Nanobody Side Chains on a Rhodanese-Domain Surface

How does a small protein hold a surface that is greasy in one place and charged in the next? The target is a rhodanese domain-containing protein from Hyphomonadaceae, and the site mixes leucine and phenylalanine side chains with lysine, arginine, aspartate and exposed backbone. A binder must cover the greasy parts without stranding its own polar groups. The binder is a nanobody, whose three variable loops (CDR1, CDR2 and CDR3) do most of the touching. All structures and outcomes below are computed by a model; none comes from a laboratory measurement.

Target sequence: MGLFDKLFGGSSRPAIPQIDPADANDRVRKKQLILVDVRTESEWESGIPKGAHTVTLGDPRMVDTIYGFMKEDASAPVAVICRSGMRSGRAAKLLAGAGFTDVSNVRGGMMAWTAANLPVKQYRK
Starting nanobody: EVQLVESGGGLVQPGGSLRLSCAASDYNVSGYNVGWYRQAPGKGREFVAAILITGRTDYADSVKGRFTISRDNSKNTVYLQMNSLRAEDTAVYYCAAVVLTVDNEDYWGQGTQVTVSS

Co-folded model of the target and the binder:
């Protein structure tokens, strides 16, 4: 099972750190964190976190697109968010596998974000 | 469909050098993790080197300092420069590309033979 470990981002990677929604929001507002909503476009139509970028987990260009959001700085802090944290956990692992070094998953996703009354904005194409 | 074509293999004396090429069609190599694997007769395929989407590289311990992986996006090609070749480097070398998606699709070339004759 180790044949592709290096191409998938290694065989034994540390668990992806979780970040609480309030902490993520604070760092986004201070321009110290890039936040990416990896839900579907139809889900974005109900609102996205204020300051977030969007690219769906199913997009084969997701990793390359996020690299562009980070101005091709693989060391810049990035967090991913989905509805509950499950999809964004998978997205975070793909980013780590591509060589991003500071990747976090937003704990509890948009469910926790909205429960904490954190800012959302309208998705615009 | 993604197609990978390896070239640059051949017969070389110990201590010699070869440069392998992995040319891609129907995709940009910059969007994939790309690597080289090798398989000696009677053995399984083993990892040699990788270049990730972000440009980060990794190498098997047995080739560190002797082999260099690189990518030229303008030619849509990944290279493996192999220096200080040894008899134990004799193998078929395969290029592989992995799409980092939920499905984790992978693609392989047909291989190119490297023979280091003692």

Residues are numbered sequentially along each chain. In the starting model, the binder's CDR3 residues Val98 and Leu100 cover target residues Leu7, Phe8, Leu94 and Ala98. Binder Asn33 (CDR1) hydrogen-bonds through its side chain to the backbone of target Leu7 and Gly97. In CDR2, binder Thr54 bonds to target Tyr67 and Ala98, and binder Asp58 forms a salt bridge with target Lys6. Each mutant below is compared with the running best, which at first is this starting design.

1. Binder Val98, in CDR3, lies against target Leu7 and Phe8. The change is Val98→Leu, which keeps the side chain greasy but lengthens it. Does the extra reach help?
Result: Predicted affinity falls, and the running best stays as it is. The mutant's own contacts cannot be modelled with confidence. A likely reason is size: the space beside these residues may suit valine better than a larger side chain.

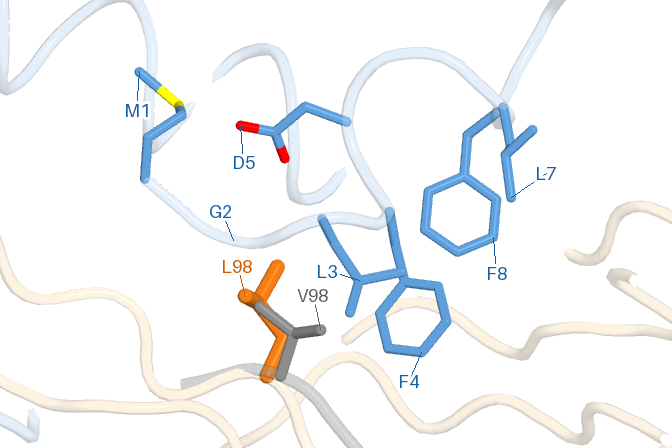
Val98→Leu near target Leu7 and Phe8, with the old side chain gray, the new one orange and the target's residues blue. The close-ups each come from a single predicted structure, whose polar contacts are dashed; the text counts only contacts that most of the models share.

2. Binder Ala96, at the start of CDR3, makes only slight contact with target Leu7. The change is Ala96→Asn, which adds a polar group. What does the polar group find?
Result: Predicted affinity is essentially unchanged, so the change is not carried forward. The Asn96 side chain hydrogen-bonds to the backbone of target Leu3, while binder Tyr37 and Ala50 gain contacts with Gly2 and Leu3. In exchange, binder Asn33 loses its bond to the Leu7 backbone, and binder Tyr37 and Val98 leave Leu7. The gains and losses plausibly cancel.

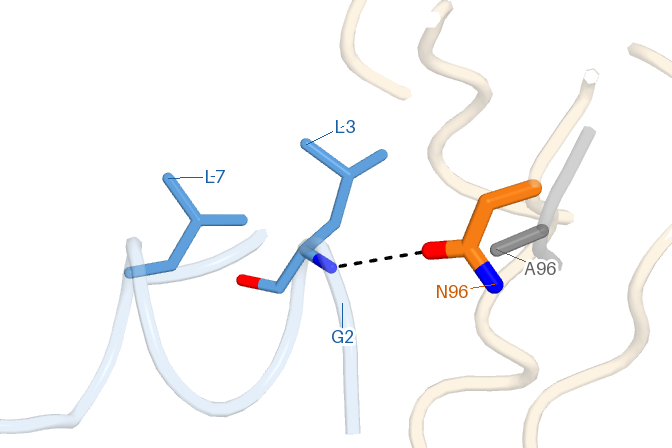
Ala96→Asn beside target Gly2, Leu3 and Leu7.

3. Two CDR3 positions change together: Leu100→Tyr/Asp106→Ser. Binder Leu100 covers target Phe8, Leu94 and Ala98, and binder Asp106 rests on target Phe4. Can a ring and a small hydroxyl take over?
Result: This mutant is expected to reduce affinity greatly, and the running best stands. No reliable new contacts can be read from the model. Tyrosine is bulkier and more polar than the leucine it replaces, which may suit this greasy patch poorly, but the pair does not show which change does the harm.

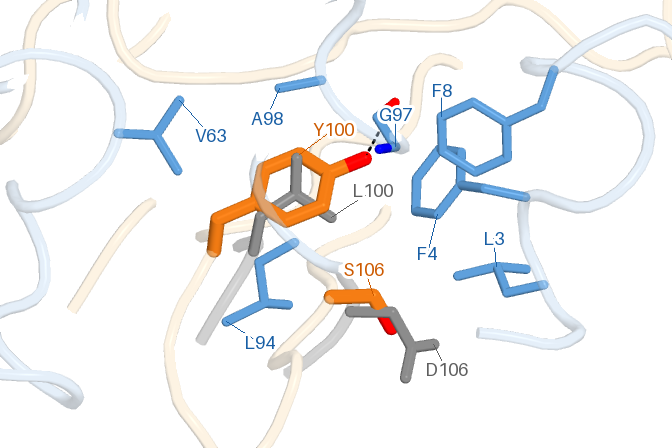
Leu100→Tyr/Asp106→Ser, with target Phe4, Phe8, Leu94 and Ala98 among the residues drawn.

4. Binder Leu52, in CDR2, sits against target Ala98. The change is Leu52→Tyr. Does an aromatic ring make more of this small neighbor?
Result: Predicted affinity falls, and leucine stays in the running best. The position of Tyr52 is too uncertain to list its contacts. Tyrosine differs from leucine in both bulk and polarity, and the spot beside Ala98 may tolerate neither difference.

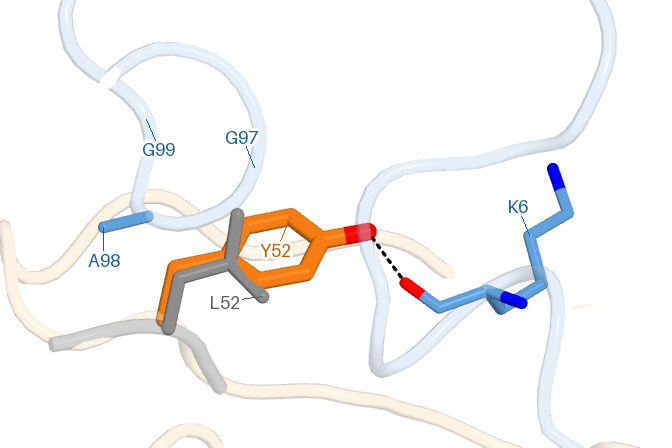
Leu52→Tyr near target Lys6, Gly97, Ala98 and Gly99.

5. Binder Gly35, at the end of CDR1, has no side chain and only grazes target Leu7. The change is Gly35→Asp. What happens when a charged group appears here?
Result: A large drop in predicted affinity follows, and the change is dropped. The model does not settle on contacts for Asp35. Its negative charge probably has little to gain beside a greasy leucine, and it also needs room that glycine did not.

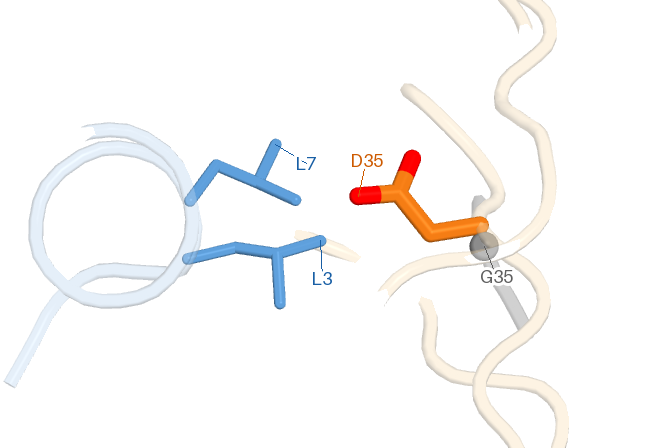
Gly35→Asp near target Leu3 and Leu7.

6. The next mutant is Asn33→Asp/Val98→Ile. Binder Asn33 packs on target Leu7 and bonds through its side chain to the backbone of Leu7 and Gly97; binder Val98 touches Leu7 and Phe8. Will near look-alikes do the same work?
Result: Predicted affinity drops sharply, and neither change is kept. The new contacts are unresolved. Asp33 is close to asparagine in size but carries a charge, which may not suit this spot. Isoleucine is also larger than valine, so the blame cannot be divided.

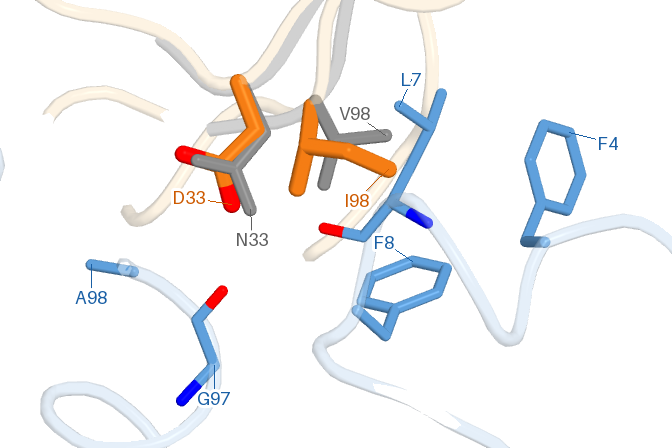
Asn33→Asp/Val98→Ile laid onto the earlier design's pose, near target Leu7, Phe8, Gly97 and Ala98.

7. Here the changes are Val34→Ala/Leu52→Ile. Binder Val34 (CDR1) makes slight contact with target Leu7, and binder Leu52 (CDR2) packs against target Ala98. Both replacements remain greasy. Is that enough?
Result: It is not, according to the model: predicted affinity falls by a wide margin, and the running best is unchanged. The contacts of the new residues are unclear. Alanine gives up bulk, while isoleucine keeps leucine's size but branches differently; either could matter, and this mutant cannot separate them.

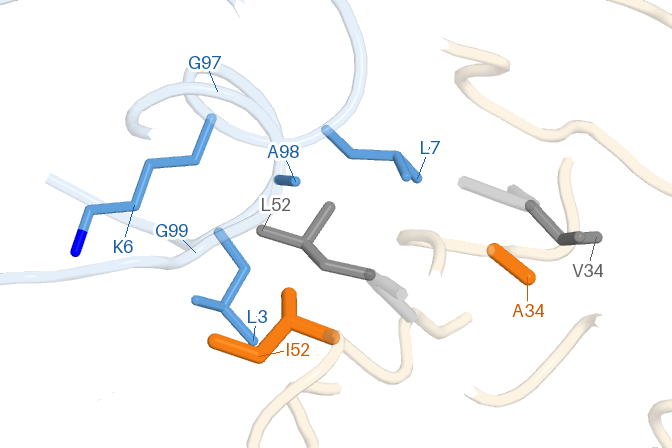
Val34→Ala/Leu52→Ile near target Leu7, Gly97 and Ala98.

8. Binder Ala96 is changed again, this time as Ala96→Gly, which removes its small side chain. How much was that side chain contributing beside target Leu7?
Result: Very little, it seems, since predicted affinity holds steady and alanine stays. Gly96 still only skims Leu7. A methyl group with so little contact probably had little to lose.

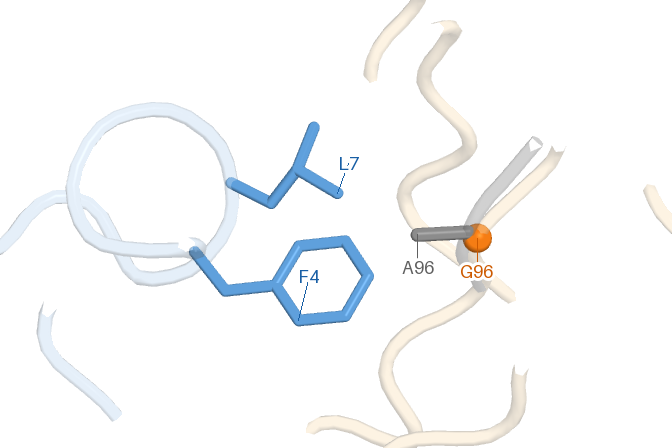
Ala96→Gly near target Phe4 and Leu7.

9. Binder Asn104, in CDR3, lies against target Phe8. The change is Asn104→Tyr, offering one aromatic ring to another. Does the swap pay?
Result: Predicted affinity barely moves, and asparagine is retained. Tyr104 also packs on Phe8, so the contact is the same on paper. The added aromatic surface appears to bring no clear advantage.

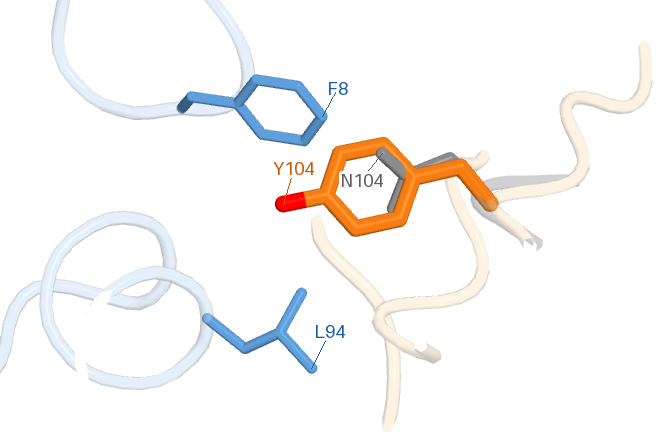
Asn104→Tyr near target Phe8 and Leu94.

10. Two CDR1 neighbors change at once: Asn33→Lys/Val34→Thr. Binder Asn33 still bonds to the backbone of target Leu7 and Gly97, and binder Val34 grazes Leu7. Can a long, positive side chain replace the amide?
Result: The pair is expected to reduce affinity strongly, so the running best remains the starting design. The model gives no dependable contacts for either new residue. Lysine brings a charge and extra length to a place where a neutral side chain fitted, a plausible cause, though Val34→Thr may share in the loss.

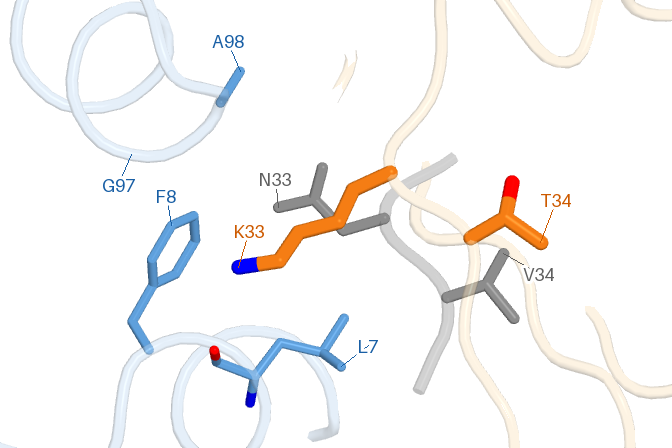
Asn33→Lys/Val34→Thr near target Leu7, Phe8, Gly97 and Ala98.

11. This mutant joins Gly31→Ile in CDR1 to Asp106→Glu in CDR3. Binder Gly31 has no steady contact with the target; binder Asp106 packs on target Phe4. What do a greasy side chain and a slightly longer acid bring?
Result: Predicted affinity rises, and both changes enter the running best. Ile31 now packs on target Arg61 and Asp64, while Glu106 keeps the contact with Phe4. New contact surface at position 31 probably helps, but the two changes were not tested apart.

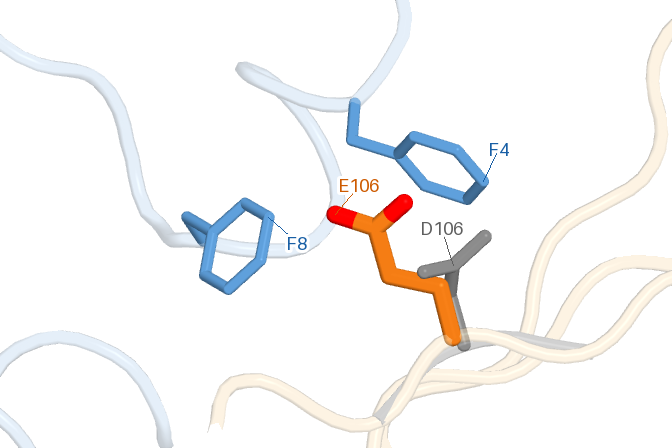
Asp106→Glu near target Phe4 and Phe8.

12. From the new running best, binder Gly55 in CDR2, which has no steady contact with the target, changes as Gly55→Arg. Can a residue that touches nothing matter?
Result: It can, by prediction: affinity is expected to improve greatly, and Arg55 joins the running best. Yet Arg55 itself makes no steady contact. The differences lie elsewhere: binder Tyr27 and Ile31 pack on target Pro60, binder Ser30 hydrogen-bonds to target Asp64, and binder Tyr37 loses Leu7. How arginine would bring this about, the contacts do not say.

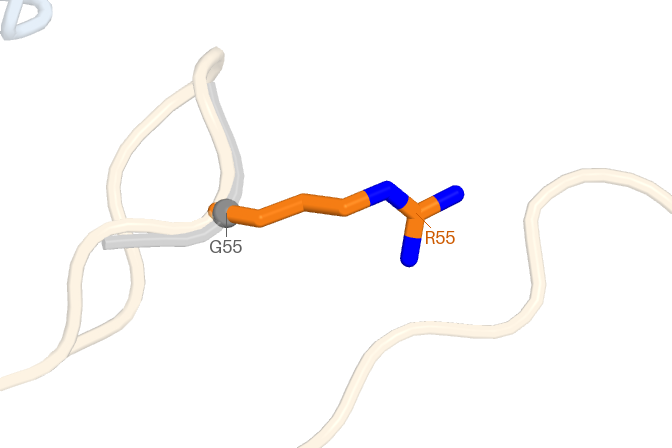
Gly55→Arg, with no target residue close enough to be drawn.

13. Next come Asp58→Tyr/Val99→Leu. Binder Asp58 (CDR2) holds target Lys6 in a salt bridge, and binder Val99 (CDR3) packs on target Pro60. Can packing stand in for charge?
Result: Predicted affinity falls, and the running best keeps Asp58 and Val99. Tyr58 still packs on Lys6 and Leu99 on Pro60, but the salt bridge is gone, as are the CDR1 contacts of Tyr27 and Ile31 with Pro60 and of Ser30 with Asp64. Losing the charge pairing is a likely cost, though the two changes are not separated.

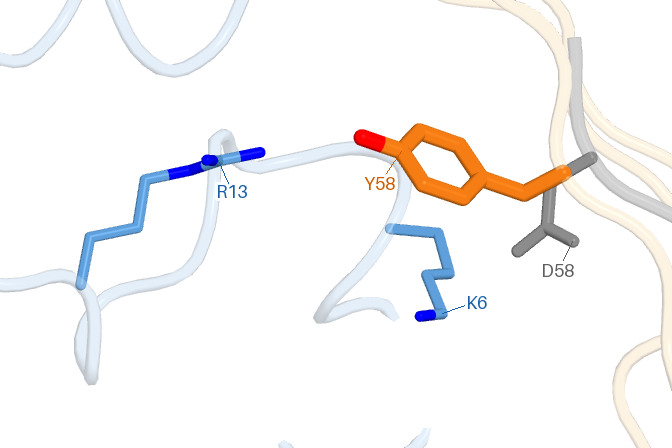
Asp58→Tyr near target Lys6 and Arg13.

14. Val98→Leu returns, now in the improved running best, where binder Val98 touches target Phe4 as well as Leu7 and Phe8. Do the new surroundings make room for leucine?
Result: They do not appear to; predicted affinity drops heavily, and valine stays. The contacts of Leu98 are again unresolved. The greater size of leucine remains the simplest explanation.

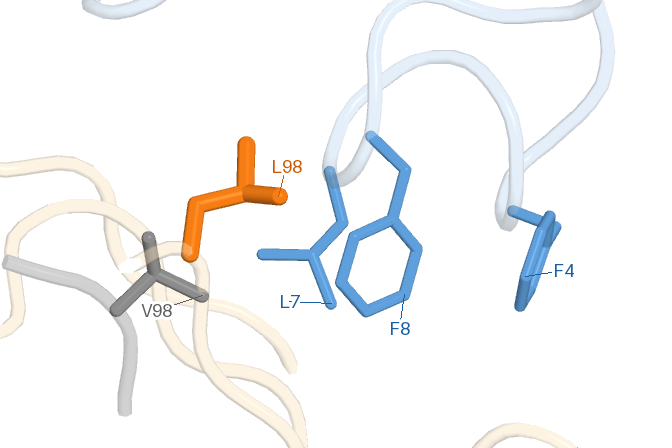
Val98→Leu in the improved design, near target Phe4, Leu7 and Phe8.

15. Leu52→Ile is now made alone, at the CDR2 position that packs on target Ala98. Is a change of shape, without a change of size or greasiness, tolerated?
Result: The model says no: the mutant is expected to reduce affinity severely, and leucine is kept. No firm contacts emerge for Ile52. Since the two side chains are equally large and similarly greasy, the position probably depends on leucine's particular shape.

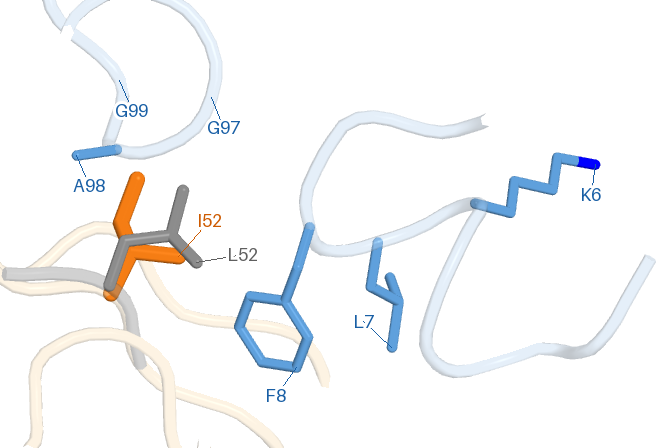
Leu52→Ile near target Leu7, Gly97, Ala98 and Gly99.

The overall best is therefore the starting nanobody with Gly31→Ile, Asp106→Glu and Gly55→Arg. Its predicted affinity is far above the start's, though its modelled interface is only moderately certain.

Final nanobody: EVQLVESGGGLVQPGGSLRLSCAASDYNVSIYNVGWYRQAPGKGREFVAAILITRRTDYADSVKGRFTISRDNSKNTVYLQMNSLRAEDTAVYYCAAVVLTVDNEEYWGQGTQVTVSS

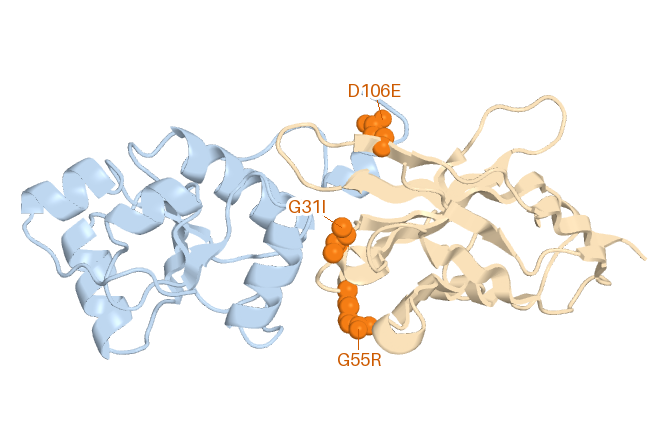
The whole final complex, target pale blue and binder pale orange, with the side chains that differ from the start as orange spheres.

What does this target want from a binder? The predictions favor a compact, greasy core: valine at binder 98 against target Phe4, Leu7 and Phe8, and leucine at binder 52 against target Ala98. Leucine at 98 loses in both designs tried, and at 52 neither tyrosine nor isoleucine serves. Leucine at binder 100 looks valuable too, but it was changed only alongside position 106.

Around that core, the predictions favor neutral asparagine at binder 33, where both charged replacements came with large losses, each beside a second change. Glycine at 35 is preferred to aspartate. An acid at 58 suits target Lys6, again with the doubt of a paired change. At the edge, isoleucine at 31 gains contact with target Pro60, Arg61 and Asp64, but it shares its credit with glutamate at 106. Arginine at 55 is favored on its own evidence, for reasons the contacts leave open.

Positions 96 and 104 tolerate the changes tried. What the predictions advise against is extra bulk at 98, a reshaped side chain at 52, and new charge beside target Leu7.